Student: Which surface of the target, a DUF4844 domain-containing protein from Caulobacteraceae, does this minibinder cover?

The target is MESYLIDPPADVIQRLDDLLATPKFAADGVLYSGIGDQVAREAAEAIVNAAIAKVRDIIGEPTNSTTVLEIFKAGLQRLDLMDTEDRERAACHIEEIMDCIGLESSQGLLNAFVYGFDVSDLAP

The starting binder is NRRRYESLKRALKWFFRDYQLDVEFELRYSKDGEDESFELFLDFPESFSRESQEELIETIREMMERALEVLDERAQ

Predicted starting complex, target first:
Amino acid sequence: MESYLIDPPADVIQRLDDLLATPKFAADGVLYSGIGDQVAREAAEAIVNAAIAKVRDIIGEPTNSTTVLEIFKAGLQRLDLMDTEDRERAACHIEEIMDCIGLESSQGLLNAFVYGFDVSDLAP
Amino acid sequence: NRRRYESLKRALKWFFRDYQLDVEFELRYSKDGEDESFELFLDFPESFSRESQEELIETIREMMERALEVLDERAQ
């Protein structure tokens, strides 16, 4: 919906590289049990990592918020068959990308992916 | 139940983040015997009209009901 230029932190590339190196969909020792099958976990991780890499490739130039959200949508569509727990974890990883680059709003994408509802009606 | 609590809390955090709403919230879980409930407390800034507060409360109620349905279907 709304489009604006992202204003990333000075260390955005380092933050994205650190995130690329972090295991995704692994058990966190608290509540998330992780994707148990290693091949399946690595395949899901690769999808998130591809989104991180695409963002990394463009964030060094003026980058529109909606361009990044489309990258996220494309990645999440490849994860559409996940159960709710794994979908929530995927959305958490997307939120981590948002935090790395200074993107404040997913415009409802995260909740829509996990729960299938659109809460944009409360937009001012 | 801890999982449902954390998932609802995260959905609320994403909602307020995504729509940049300056509303503080506290989600509480309670169990009375075998009855479980979630209570949501909202702290609205004085800039919110009563009409805006009521609209937001209703939307959040619907969001929480939908999220719980999804979480309960997957709790198996």

Tutor: Two binder helices cover a helical face with acidic and hydrophobic patches, plus neighbouring loops with exposed backbone. All structures here are modelled, and binding effects are predicted by scoring them, not measured.

Student: What comes of changing the binder's W to H at position 14 and R to A at position 66?

Tutor: The variant ranks far worse. Histidine keeps the hydrogen bond to target E95 but loses tryptophan's packing against A91, C92 and V114, so it may underfill this patch. Alanine still touches target F117.

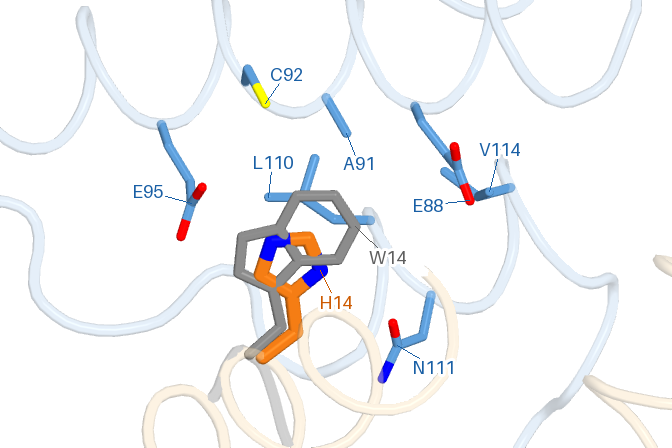
W to H at position 14, old side chain gray and new orange, with target residues including A91, E95 and V114 in blue. In every panel, a dashed line is a polar contact in that particular model; some don't hold up in repeat predictions, and the text doesn't count them.

Student: And Y to F at position 19, with L to A at position 71?

Tutor: That is far inferior by the score. Without the hydroxyl, position 19 loses its hydrogen bond to the target's S120 backbone, while alanine falls short of target Y115. Either loss could matter.

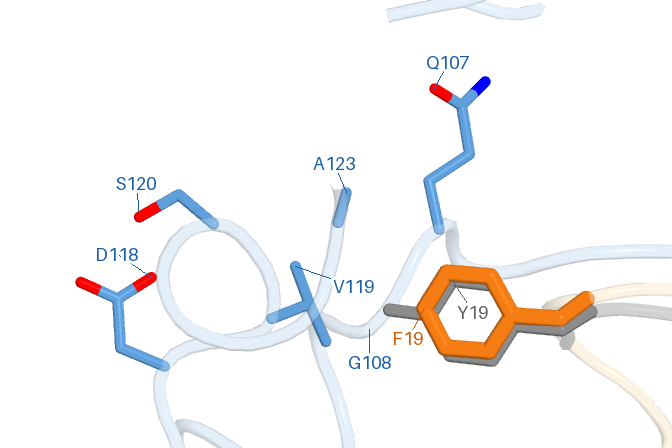
Y to F at position 19, near target V119, S120 and A123.

Student: R to W at position 2, with V to L at position 70?

Tutor: It ranks worse, so the starting design stays. Tryptophan only grazes target L31, where arginine rested, and leucine keeps valine's contact with target Y115 but not T84.

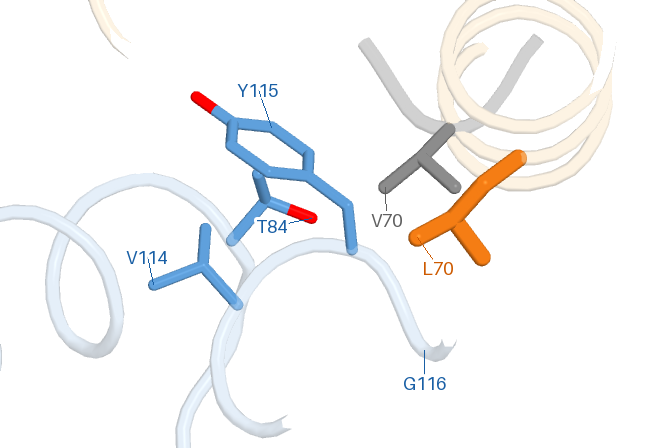
V to L at position 70, near target T84 and Y115.

Student: How about L to P at position 21 and M to L at position 63?

Tutor: This ranks better and becomes the best design so far. Leucine meets target F117 as methionine did, and binder K13 gains a salt bridge to target E95. Proline makes no steady target contact but might stiffen its loop; neither change is isolated.

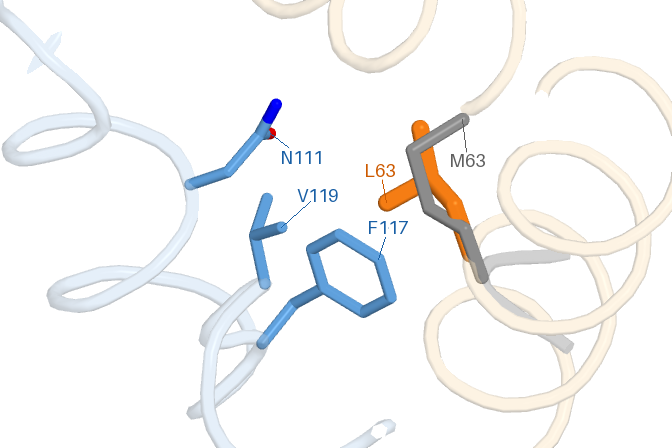
M to L at position 63, near target F117 and V119.

Student: From there, R to I at position 2 and W to M at position 14?

Tutor: The pair ranks far worse. Methionine reaches target L110 and V114 but misses A91 and C92, and lacks the ring NH that bonded to E95. Isoleucine hardly reaches target L31.

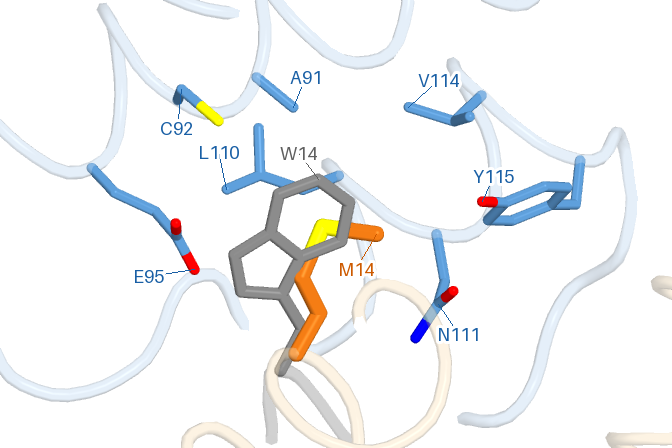
W to M at position 14, near target A91, E95 and L110.

Student: R to K at position 10, with R to M at position 17?

Tutor: By the score, it is inferior. Lysine loses the salt bridge to target E88. Neutral methionine gives up those to target E95 and D99, along with backbone hydrogen bonds, probably leaving this acidic patch less well matched.

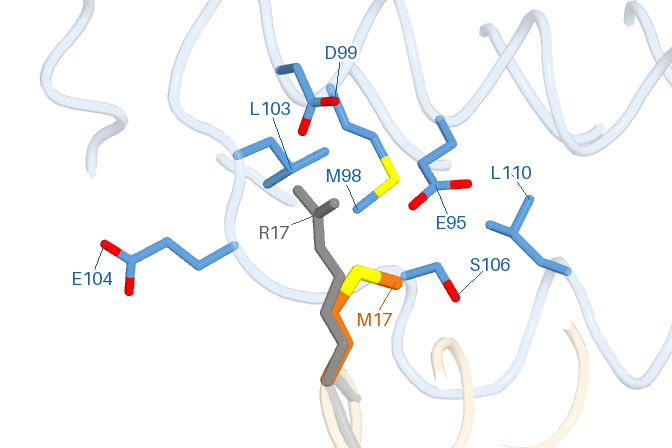
R to M at position 17, near target E95, M98 and D99.

Student: What about R to Y at position 10 and E to R at position 55?

Tutor: It ranks about the same and is not kept. Tyrosine lies against target E88 and C92 without arginine's salt bridge, suggesting that packing can suffice there. Position 55 has no lasting target contact either way.

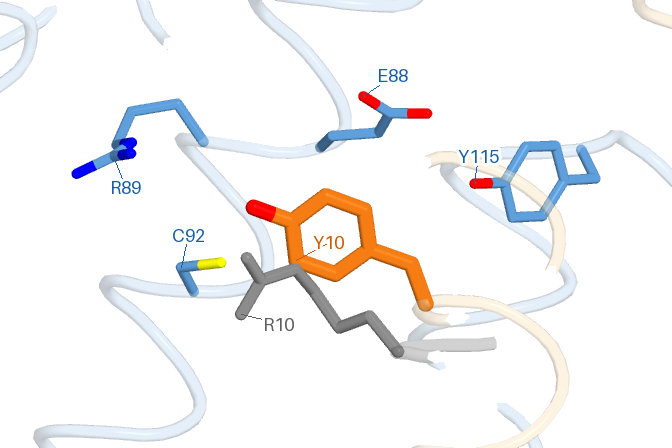
R to Y at position 10, near target E88 and C92.

Student: R to K at position 3, plus R to V at position 66?

Tutor: The score is about level, so neither stays. Lysine turns a glancing contact with target E85 into a salt bridge, without evident net benefit. Valine preserves the packing against target Y115 and F117.

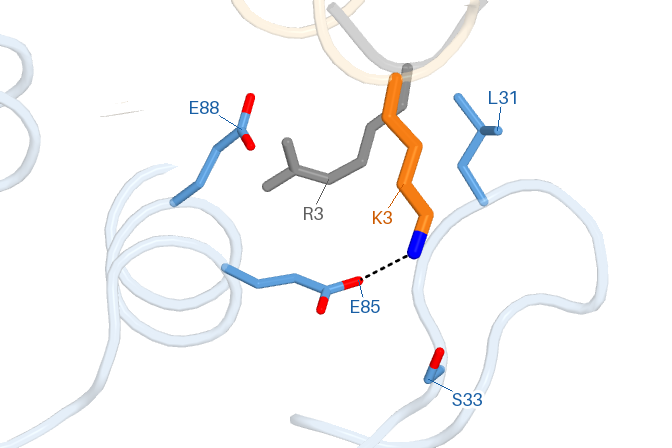
R to K at position 3, near target L31 and E85.

Student: And D to Y at position 18, with L to F at position 63?

Tutor: That ranks far worse, and the binder cannot be placed reliably. Aspartate had hydrogen-bonded to target S106 and G108, and leucine had touched F117. Bulky rings may not fit, but the new contacts are unknown.

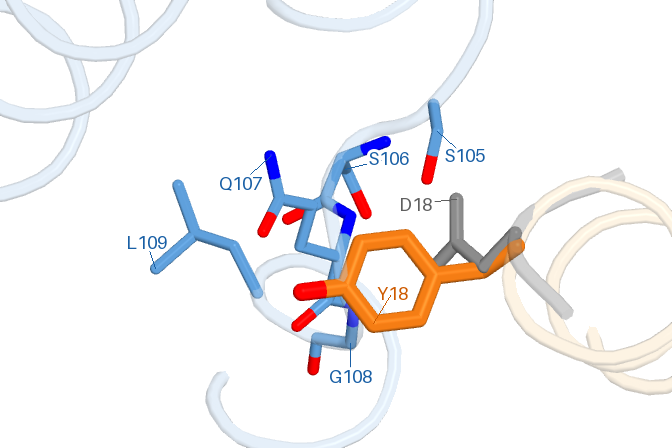
D to Y at position 18, overlaid on the earlier design's pose beside target S105 to L109.

Student: E to A at position 62 and R to A at position 66?

Tutor: The ranking hardly moves, and neither is kept. The alanines still touch target L122 and F117 respectively, though position 66 loses Y115. This points to histidine at 14 as the likelier problem in the first variant.

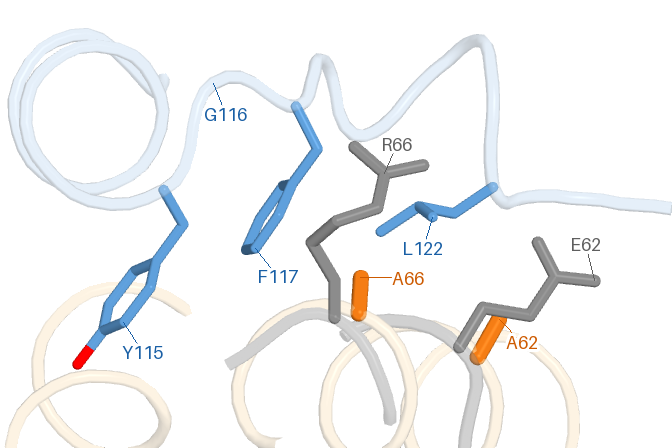
E to A at position 62 and R to A at position 66, near target Y115, F117 and L122.

Student: What of D to S at position 18 and Y to I at position 19?

Tutor: They are far inferior by the score. Serine bonds to the backbone of target Q107 and G108 but loses aspartate's links to S105 and S106. Isoleucine retains only target V119, so the hold on the loop appears to loosen.

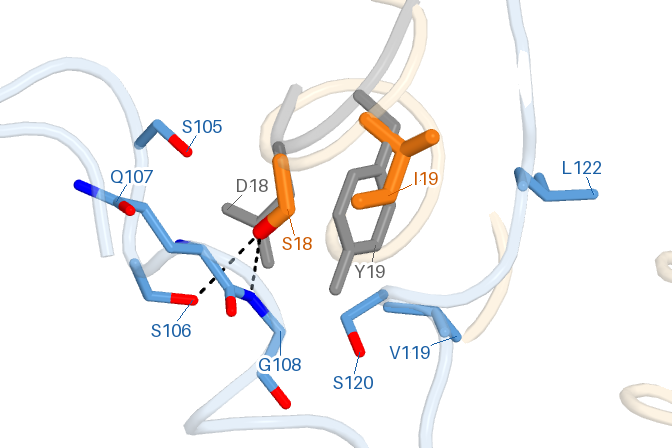
D to S at position 18 and Y to I at position 19, near target S106, Q107 and V119.

Student: W to M at position 14, now with A to M at position 67?

Tutor: This ranks far worse. Position 67 adds contact with target F117, but position 14 again loses A91, C92 and E95. Two poor variants sharing that change implicate the missing tryptophan.

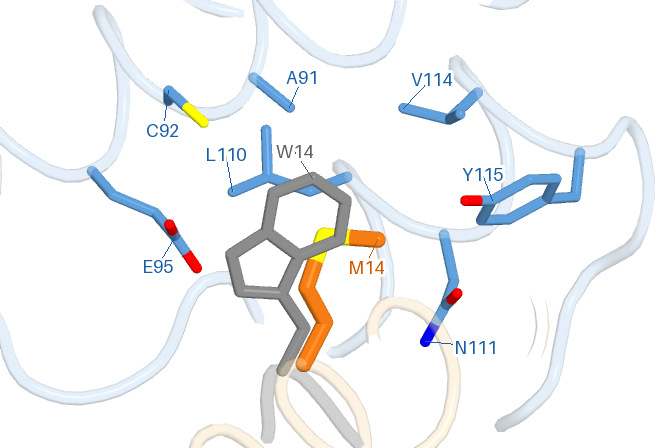
W to M at position 14, near target C92, E95 and Y115.

Student: Then W to F at position 14, with I to R at position 57?

Tutor: It ranks worse. Phenylalanine keeps target A91, L110 and N111 but cannot hydrogen-bond to E95, so it seems only a partial substitute. Position 57 stays off the interface, though arginine could affect the fold.

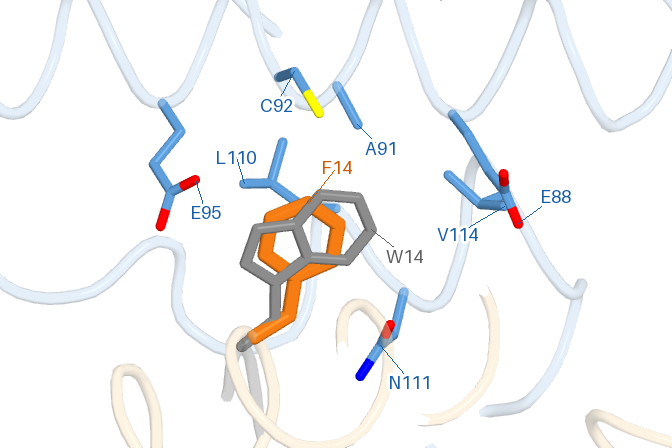
W to F at position 14, near target A91, E95 and L110.

Student: R to Y at position 10, with A to L at position 11?

Tutor: This is superior by the score, and both carry forward. Leucine keeps alanine's backbone hydrogen bond to target N111 and its Y115 contact, and adds packing against N111. Tyrosine again covers target E88 and C92; since its earlier variant was level, leucine filling spare room is the likelier cause.

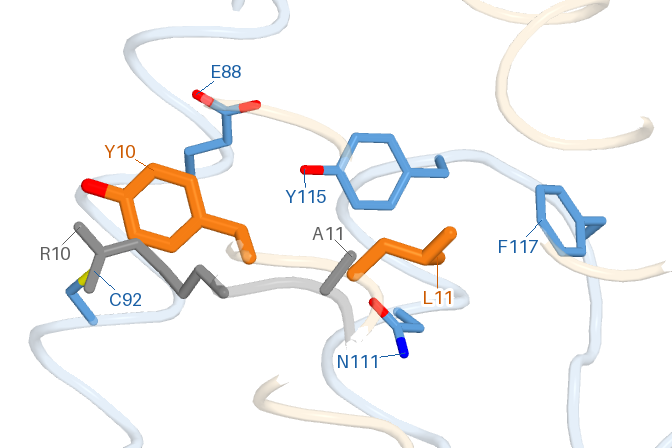
R to Y at position 10 and A to L at position 11, near target E88, N111 and Y115.

Student: How do D to N at position 18 and V to L at position 70 fare?

Tutor: They rank far worse, with no trustworthy placement to read contacts from. Aspartate's charge may suit the backbone NH groups of target S106 and G108, but leucine at 70 also appeared in an earlier inferior variant.

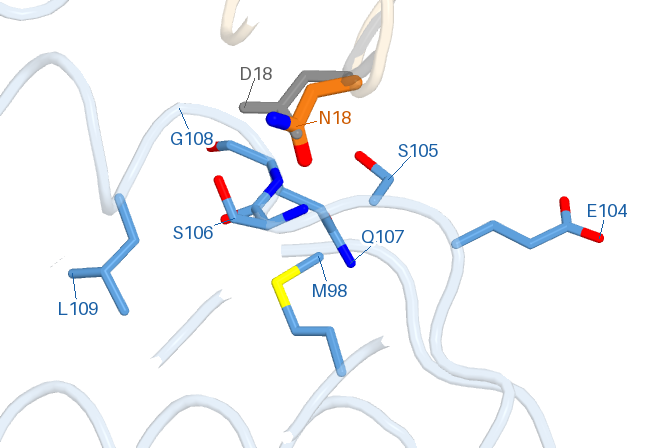
D to N at position 18, overlaid on the earlier design's pose near target S105, S106 and G108.

Student: Y to F at position 10, with R to F at position 74?

Tutor: The result is far inferior by the score. Position 74 escapes the like charge of target R87 but forfeits hydrogen bonds to T84 and the V114 backbone. The ring at 10 shifts from target C92 toward A91, which binder W14 loses, so either change could be responsible.

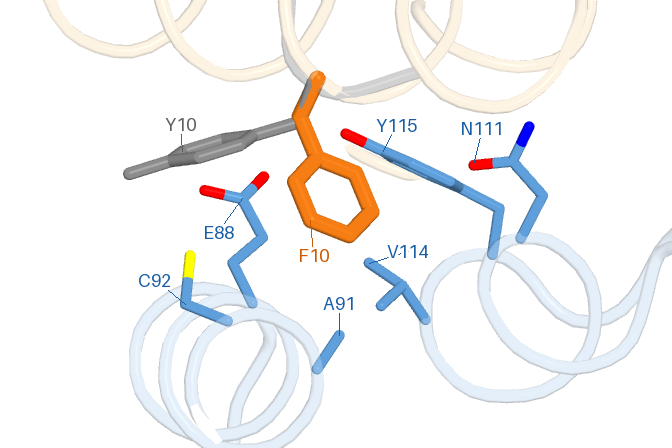
Y to F at position 10, near target E88, A91 and C92.

Student: R to L at position 2, and L to M at position 11?

Tutor: That ranks about equal, leaving the best design so far unchanged. Methionine trades packing against target N111 for F117 and keeps the backbone hydrogen bond. Position 2 sheds only a marginal contact with target L31.

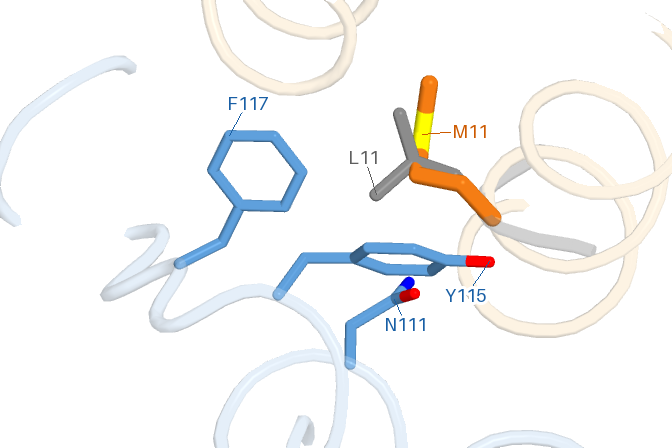
L to M at position 11, near target N111, Y115 and F117.

Student: And F to L at position 15, with R to H at position 17?

Tutor: It ranks far worse. Leucine gains packing against target V119 and L122, but the shorter, mostly neutral histidine loses the salt bridges to target E95 and D99. As with methionine there, that loss is a plausible cause.

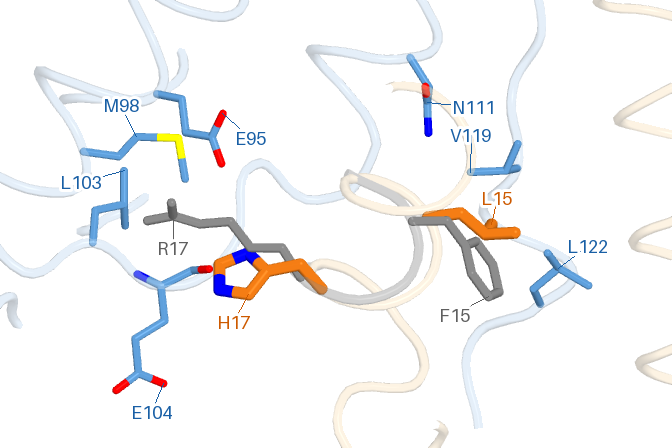
F to L at position 15 and R to H at position 17, near target E95, E104 and V119.

Student: L to A at position 40, with I to A at position 60?

Tutor: The variant ranks better and is kept. Neither position, in a strand and the second helix respectively, steadily touches the target before or after. Binder L56 gains target P124 while other packing is lost, so the contacts do not explain the improvement.

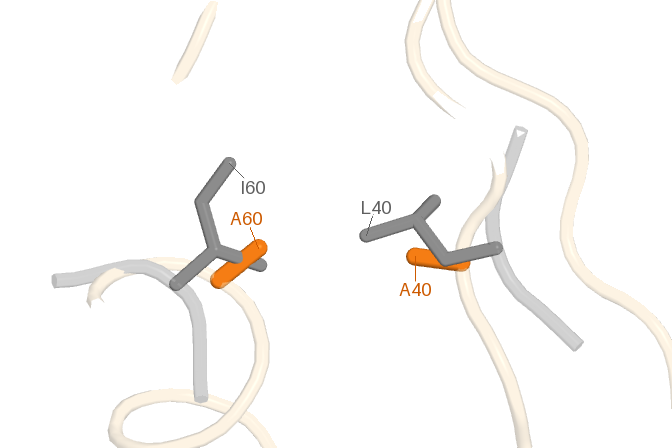
L to A at position 40 and I to A at position 60, with no target residue close enough to draw.

Student: Which design is best overall?

Tutor: That one, which ranks far better than the start and has a confidently predicted interface. It carries Y10, L11, P21, A40, A60 and L63, and reads NRRRYESLKYLLKWFFRDYQPDVEFELRYSKDGEDESFEAFLDFPESFSRESQEELIETARELMERALEVLDERAQ

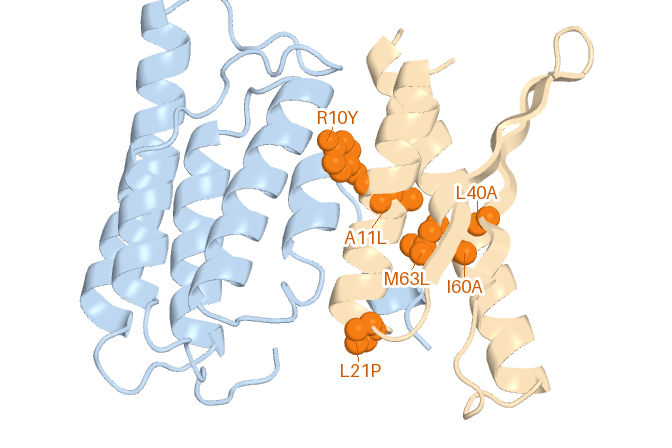
The final complex, with the target pale blue, the binder pale orange and side chains that differ from the start as orange spheres.

Student: So what does this target want from a binder?

Tutor: The predictions favor a first helix with tryptophan at 14, filling the patch around target A91 and L110 while bonding to E95, and arginine at 17, pairing with target E95 and D99. They favor aspartate at 18 and tyrosine at 19 for hydrogen bonds to the target loop around G108. Position 11 suits leucine or methionine against target Y115, and position 10 accepts arginine or tyrosine.

The second helix packs along target Y115, F117 and L122, tolerating smaller residues at 62 and 66, while arginine at 74 supplies hydrogen bonds. Because the changes come in pairs, individual effects remain inferences, but the predictions argue against shrinking 14, removing the charge at 17 or 18, replacing tyrosine at 19, or putting leucine at 70.